The binder, an antibody Fv, covers a patch on a Pedobacter response regulator: one face of a helix, bearing both hydrophobic and charged side chains, and the surface beside it.

Target sequence: MKRTRAIVVDDDKLVLFIHKIMIEDCRPVWDTDYFPDGQSALDYINAQASKEINFIIFLDISMPGLNGWEMLDELEKNPFYNQMFVVLVTAFNSAEDKIKSARYKQVKAHIAKPFKTNDFNLLKSNESLAPFFENSVSTENIS

Starting design: VH: QVQLVQSGAEVKKPGASVKVSCKASGYTFKYNIDHWVRQAPGQGLEWMGYILASLGSRKYNEKFRGKATMTSDTSASTAYMELSSLRSDDTAVYYCARNSGGSLTMAYWGQGTTVTVSS VL: DIVMTQSPSTLSASVGDRVTITCKASQDISDYLAWYQQKPGKAPKLLISDATSLQSGVPSRFSGSGSGTEFTLTISSLQPDDFATYFCQQYYNEPNTFGQGTKLEIK

The prefixes H: and L: mark the binder's heavy and light chains, each numbered sequentially, and unprefixed residues belong to the target. Every structure and outcome here is computed, and none is confirmed by experiment. Each mutant is compared with the baseline, the best design so far.

## Mutant 1

Problem: With L:D31E, is predicted binding tightened or loosened?

Solution: Greatly loosened, by the look of it. L:D31, in CDR-L1, forms a salt bridge with K13. Glutamate keeps the charge and adds just one methylene, yet the antibody can no longer be placed reliably on the target. Side-chain length seems to matter here, and the aspartate stays.

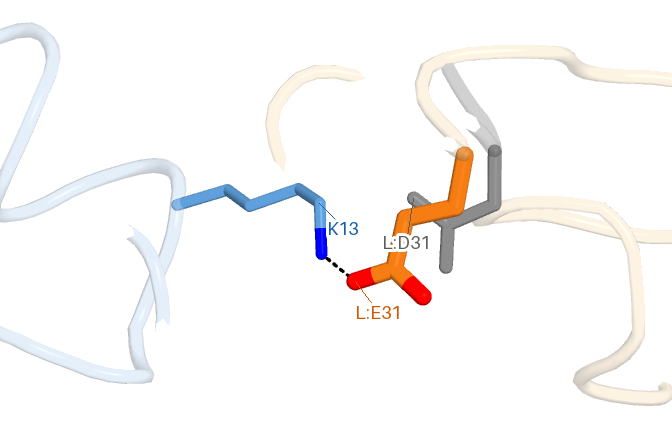
L:D31E is shown near K13, with the old side chain gray, the new one orange and target residues blue. The close-ups each come from a single predicted structure, whose polar contacts are dashed; the description keeps to bonds found in a majority of the models.

## Mutant 2

Problem: State whether L:E94Y is favourable or unfavourable for predicted binding.

Solution: Neither; it looks neutral. In CDR-L3, L:E94 only grazes F17, whereas tyrosine rests against it. The added aromatic contact brings no evident gain, so the baseline stands.

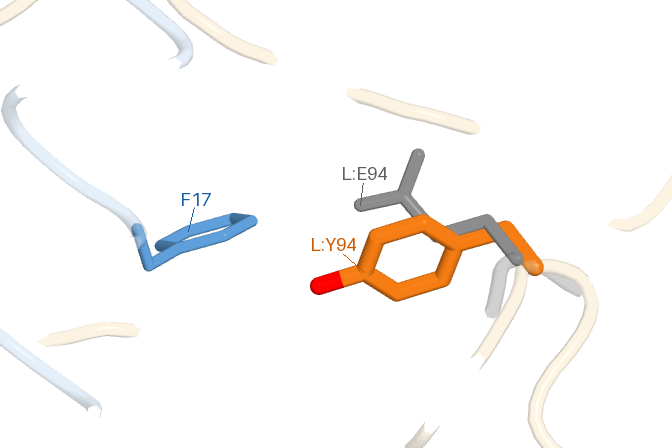
L:E94Y is shown beside target residue F17.

## Mutant 3

Problem: Which direction does modelled binding move with H:Y31W and L:D31E?

Solution: Sharply downward. In the baseline, H:Y31 of CDR-H1 lies against I18 and P114, while L:D31 pairs with K13. The mutant has no trustworthy bound arrangement and is dropped. Since L:D31E does similar damage alone, the tryptophan's own effect is unknown.

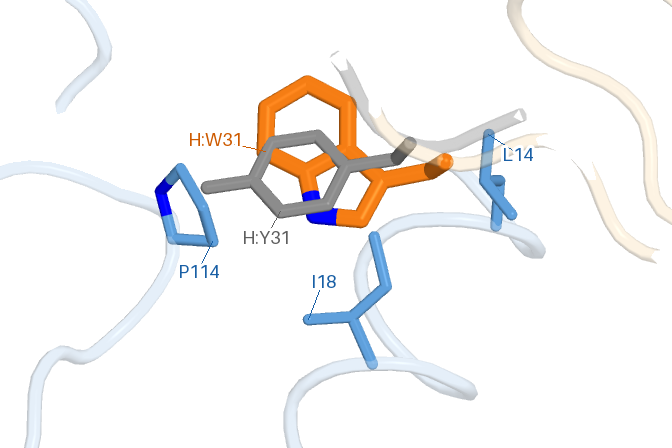
H:Y31W is shown with target residues L14, I18 and P114.

## Mutant 4

Problem: Is the mutant with H:S103E and L:Y32R predicted to bind worse than the baseline?

Solution: Yes, far worse. H:S103 in CDR-H3 skims L14 and L:Y32 leans on K13, but after the edits the binding geometry is uncertain. Arginine may repel the lysine, or glutamate may sit poorly beside the leucine. Neither edit is kept.

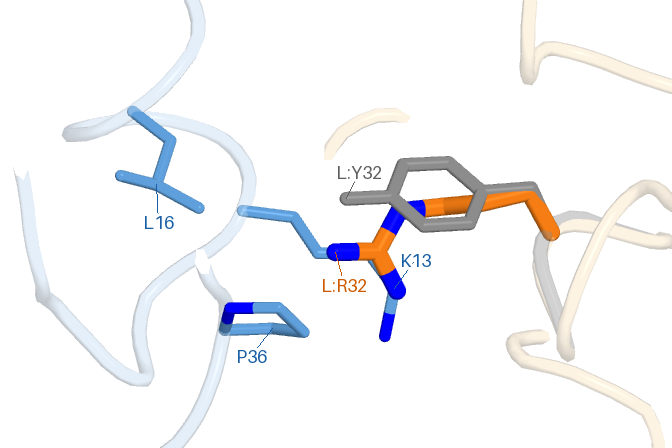
L:Y32R is overlaid on the baseline's pose, with target residues K13, L16 and P36.

## Mutant 5

Problem: Say what H:L55V does to the predicted interaction.

Solution: It loosens the interaction. H:L55 in CDR-H2 sits against I21. Valine meets M22 instead, and H:S57 also loses I21. The longer leucine probably covers this part of the helix better, and it is retained.

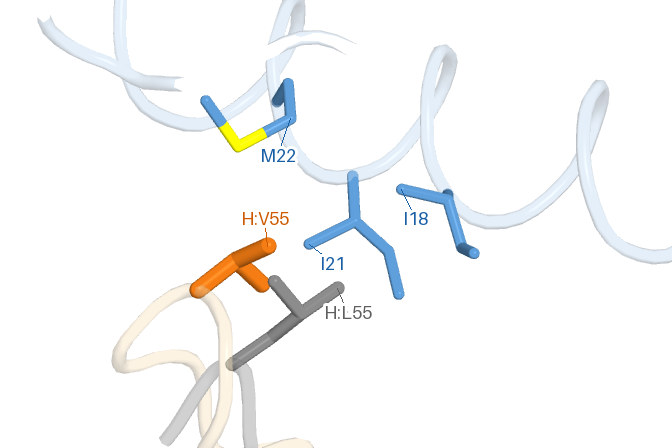
H:L55V is shown with target residues I18, I21 and M22.

## Mutant 6

Problem: With H:L52F and L:S30Y, is computed binding tightened or loosened?

Solution: Tightened, it appears. H:L52 in CDR-H2 only brushes F17 and I21, while phenylalanine settles against both and I18. In CDR-L1, L:S30 has no lasting contact, while tyrosine reaches P36 and S40.

Elsewhere, L:Y92 gains hydrogen bonding to Y34, H:Y31 trades P114 for L14, and H:S57 leaves I21. Burying more surface plausibly explains the gain, though neither edit can be credited alone. Both enter the baseline.

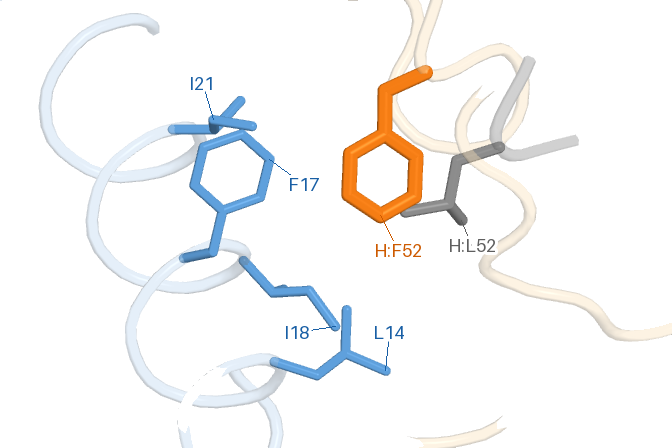
H:L52F is shown with target residues L14, F17, I18 and I21.

## Mutant 7

Problem: State whether H:F52V with L:Y30I is expected to be favourable or unfavourable for binding.

Solution: Neither; the pair looks neutral. Valine keeps only F17, and isoleucine only P36. H:L55 loses I18 and L:Y92 loses its backbone's hydrogen bond to Y34, but H:S57 regains I21 and H:Y31 shifts from L14 back to P114. Such adjustments may compensate for the smaller hydrophobic side chains. The baseline is unchanged.

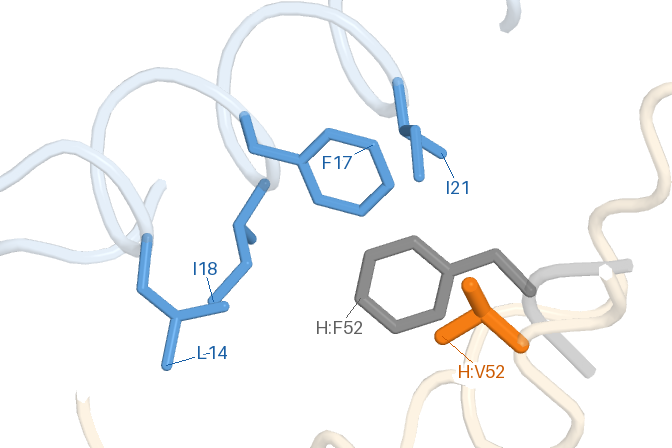
H:F52V is shown with target residues L14, F17, I18 and I21.

## Mutant 8

Problem: Which direction does predicted binding move with H:F52W and L:Y30V?

Solution: Steeply downward. The baseline sets H:F52 on the helix and L:Y30 on P36 and S40, while the mutant yields no dependable complex. Tryptophan may be too bulky for the space, although the valine could contribute. Both edits are discarded.

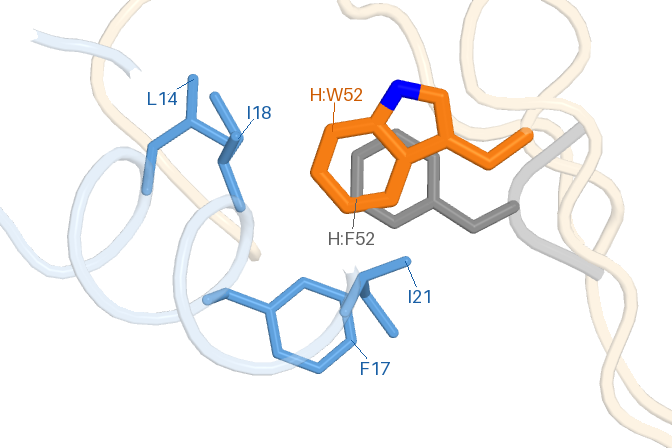
H:F52W is shown with target residues L14, F17, I18 and I21.

## Mutant 9

Problem: Is the mutant with H:S100A and H:G102D predicted to bind worse than the baseline?

Solution: No, it is better. In CDR-H3, H:S100 has no stable target contact and H:G102 scarcely reaches L14. Neither replacement touches the target consistently, so the contacts do not explain the gain. Both edits are carried forward.

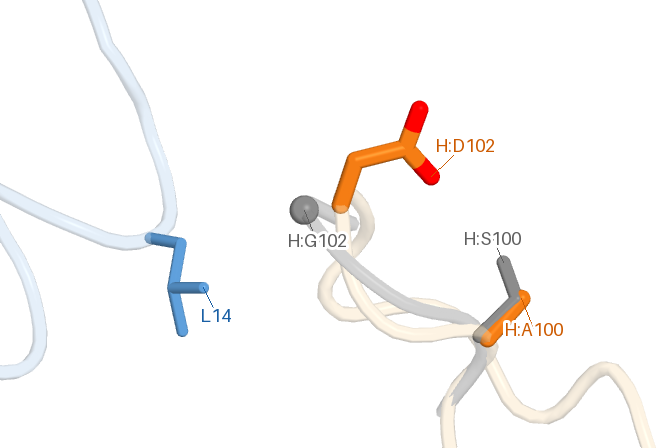
H:G102D and H:S100A are shown with target residue L14.

## Mutant 10

Problem: Say what H:Y50W and H:S57N do to the modelled interaction.

Solution: They loosen it. In CDR-H2, tryptophan lies on F17 and I21, as H:Y50 does. Asparagine turns the faint contacts of H:S57 into packing with I21 and a hydrogen bond to D25. These fuller contacts leave the loss unexplained, and the pair is set aside.

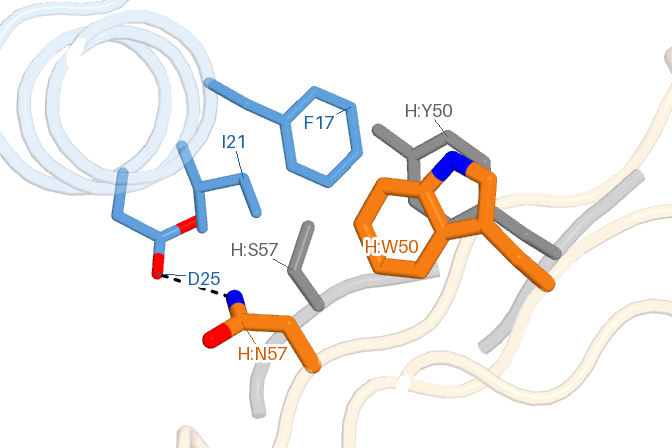
H:Y50W and H:S57N are shown with target residues F17, I21 and D25.

## Mutant 11

Problem: With L:Y92W, is predicted binding tightened or loosened?

Solution: Tightened, by the look of it. L:Y92 in CDR-L3 hydrogen-bonds to the backbone of Y34, whereas tryptophan spreads over L16, Y34 and P36. Its broad ring probably suits this largely nonpolar patch better.

Meanwhile, H:F52 picks up L14, L:Y91 meets K13, L:Y30 lets go of S40, and H:D102 approaches the like-charged D12. The edit joins the baseline.

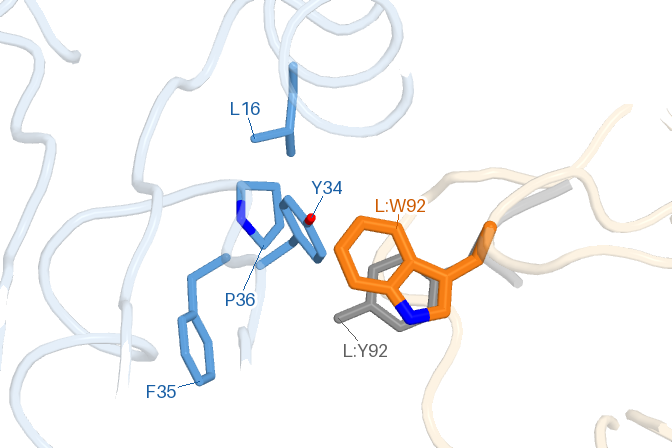
L:Y92W is shown with target residues L16, Y34, F35 and P36.

## Mutant 12

Problem: State whether L:Y30S with L:E94P is favourable or unfavourable for computed binding.

Solution: Unfavourable. Serine hardly reaches P36, where the tyrosine rests, and proline removes the salt bridge that L:E94 now makes with K20. New hydrogen bonds to K20 from L:N93 and the L:W92 backbone apparently do not compensate. Either edit could be responsible, and neither is kept.

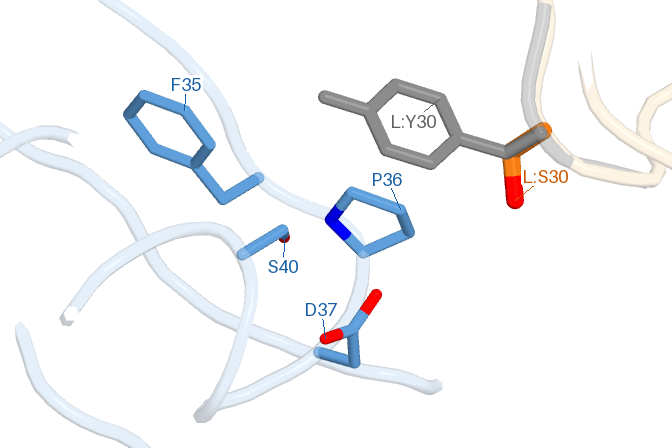
L:Y30S is shown with target residues F35, P36, D37 and S40.

## Mutant 13

Problem: Which direction does modelled binding move with H:F29M and H:F52R?

Solution: Far downward. Methionine loses the hold that H:F29, in CDR-H1, has on L14. Arginine retains F17 and I21 but gives up L14 and I18, and H:L55 comes away from I18 and I21. Thinner packing and a charge on a hydrophobic face are likely causes. The baseline stands.

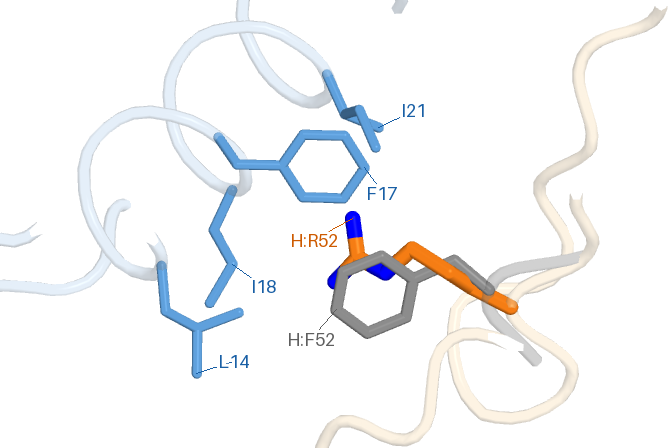
H:F52R is shown with target residues L14, F17, I18 and I21.

## Mutant 14

Problem: Is the L:Y91L mutant expected to bind worse than the baseline?

Solution: No, it is about equivalent. L:Y91 in CDR-L3 lies against K13, while leucine makes no persistent contact. That contact therefore seems dispensable, but with no gain the tyrosine stays.

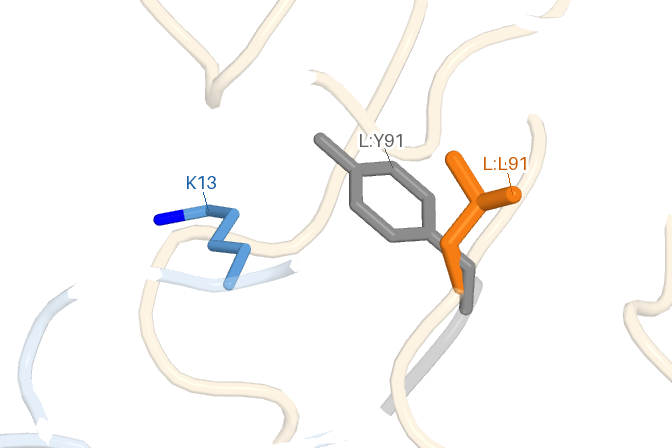
L:Y91L is shown with target residue K13.

## The resulting design

The best design is mutant 11, which carries H:L52F, H:S100A, H:G102D, L:S30Y and L:Y92W. Its interface is modelled with confidence, and its predicted binding is far better than the starting design's.

Final design: VH: QVQLVQSGAEVKKPGASVKVSCKASGYTFKYNIDHWVRQAPGQGLEWMGYIFASLGSRKYNEKFRGKATMTSDTSASTAYMELSSLRSDDTAVYYCARNAGDSLTMAYWGQGTTVTVSS VL: DIVMTQSPSTLSASVGDRVTITCKASQDIYDYLAWYQQKPGKAPKLLISDATSLQSGVPSRFSGSGSGTEFTLTISSLQPDDFATYFCQQYWNEPNTFGQGTKLEIK

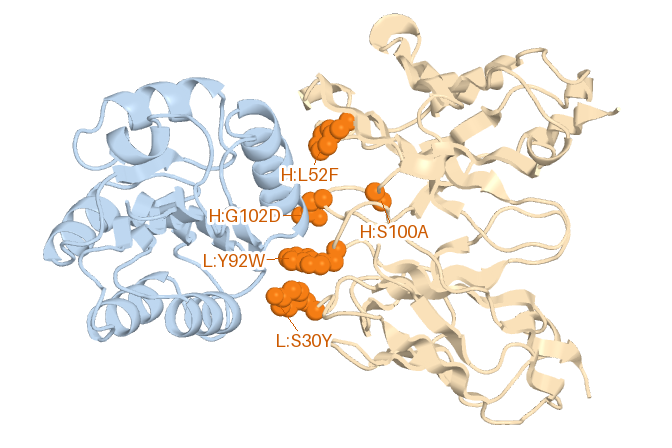
The final complex is shown with the target pale blue, the binder pale orange and side chains that differ from the start as orange spheres.

## What this target wants

The predictions favour hydrophobic cover over L14, F17, I18 and I21, supplied by H:F29, H:Y31, H:I33, H:Y50, H:F52, H:L55 and H:L104. Beside the helix, they favour tryptophan at L:92, spanning L16, Y34 and P36, and a side chain at L:30 large enough to rest on P36. Phenylalanine at H:52 with tyrosine at L:30 serves about as well as valine with isoleucine.

Among charged contacts, they favour aspartate at L:31 for K13, which L:Y32 and L:D50 also flank, and the best design pairs L:E94 with K20 and H:K59 with E24. H:A100 with H:D102 also helps, for no visible reason.

The clearest edits to avoid are L:D31E and H:L55V. Tryptophan or arginine at H:52, arginine at L:32, proline at L:94 and the H:Y50W and H:S57N pair also warrant caution, though their individual effects are not isolated.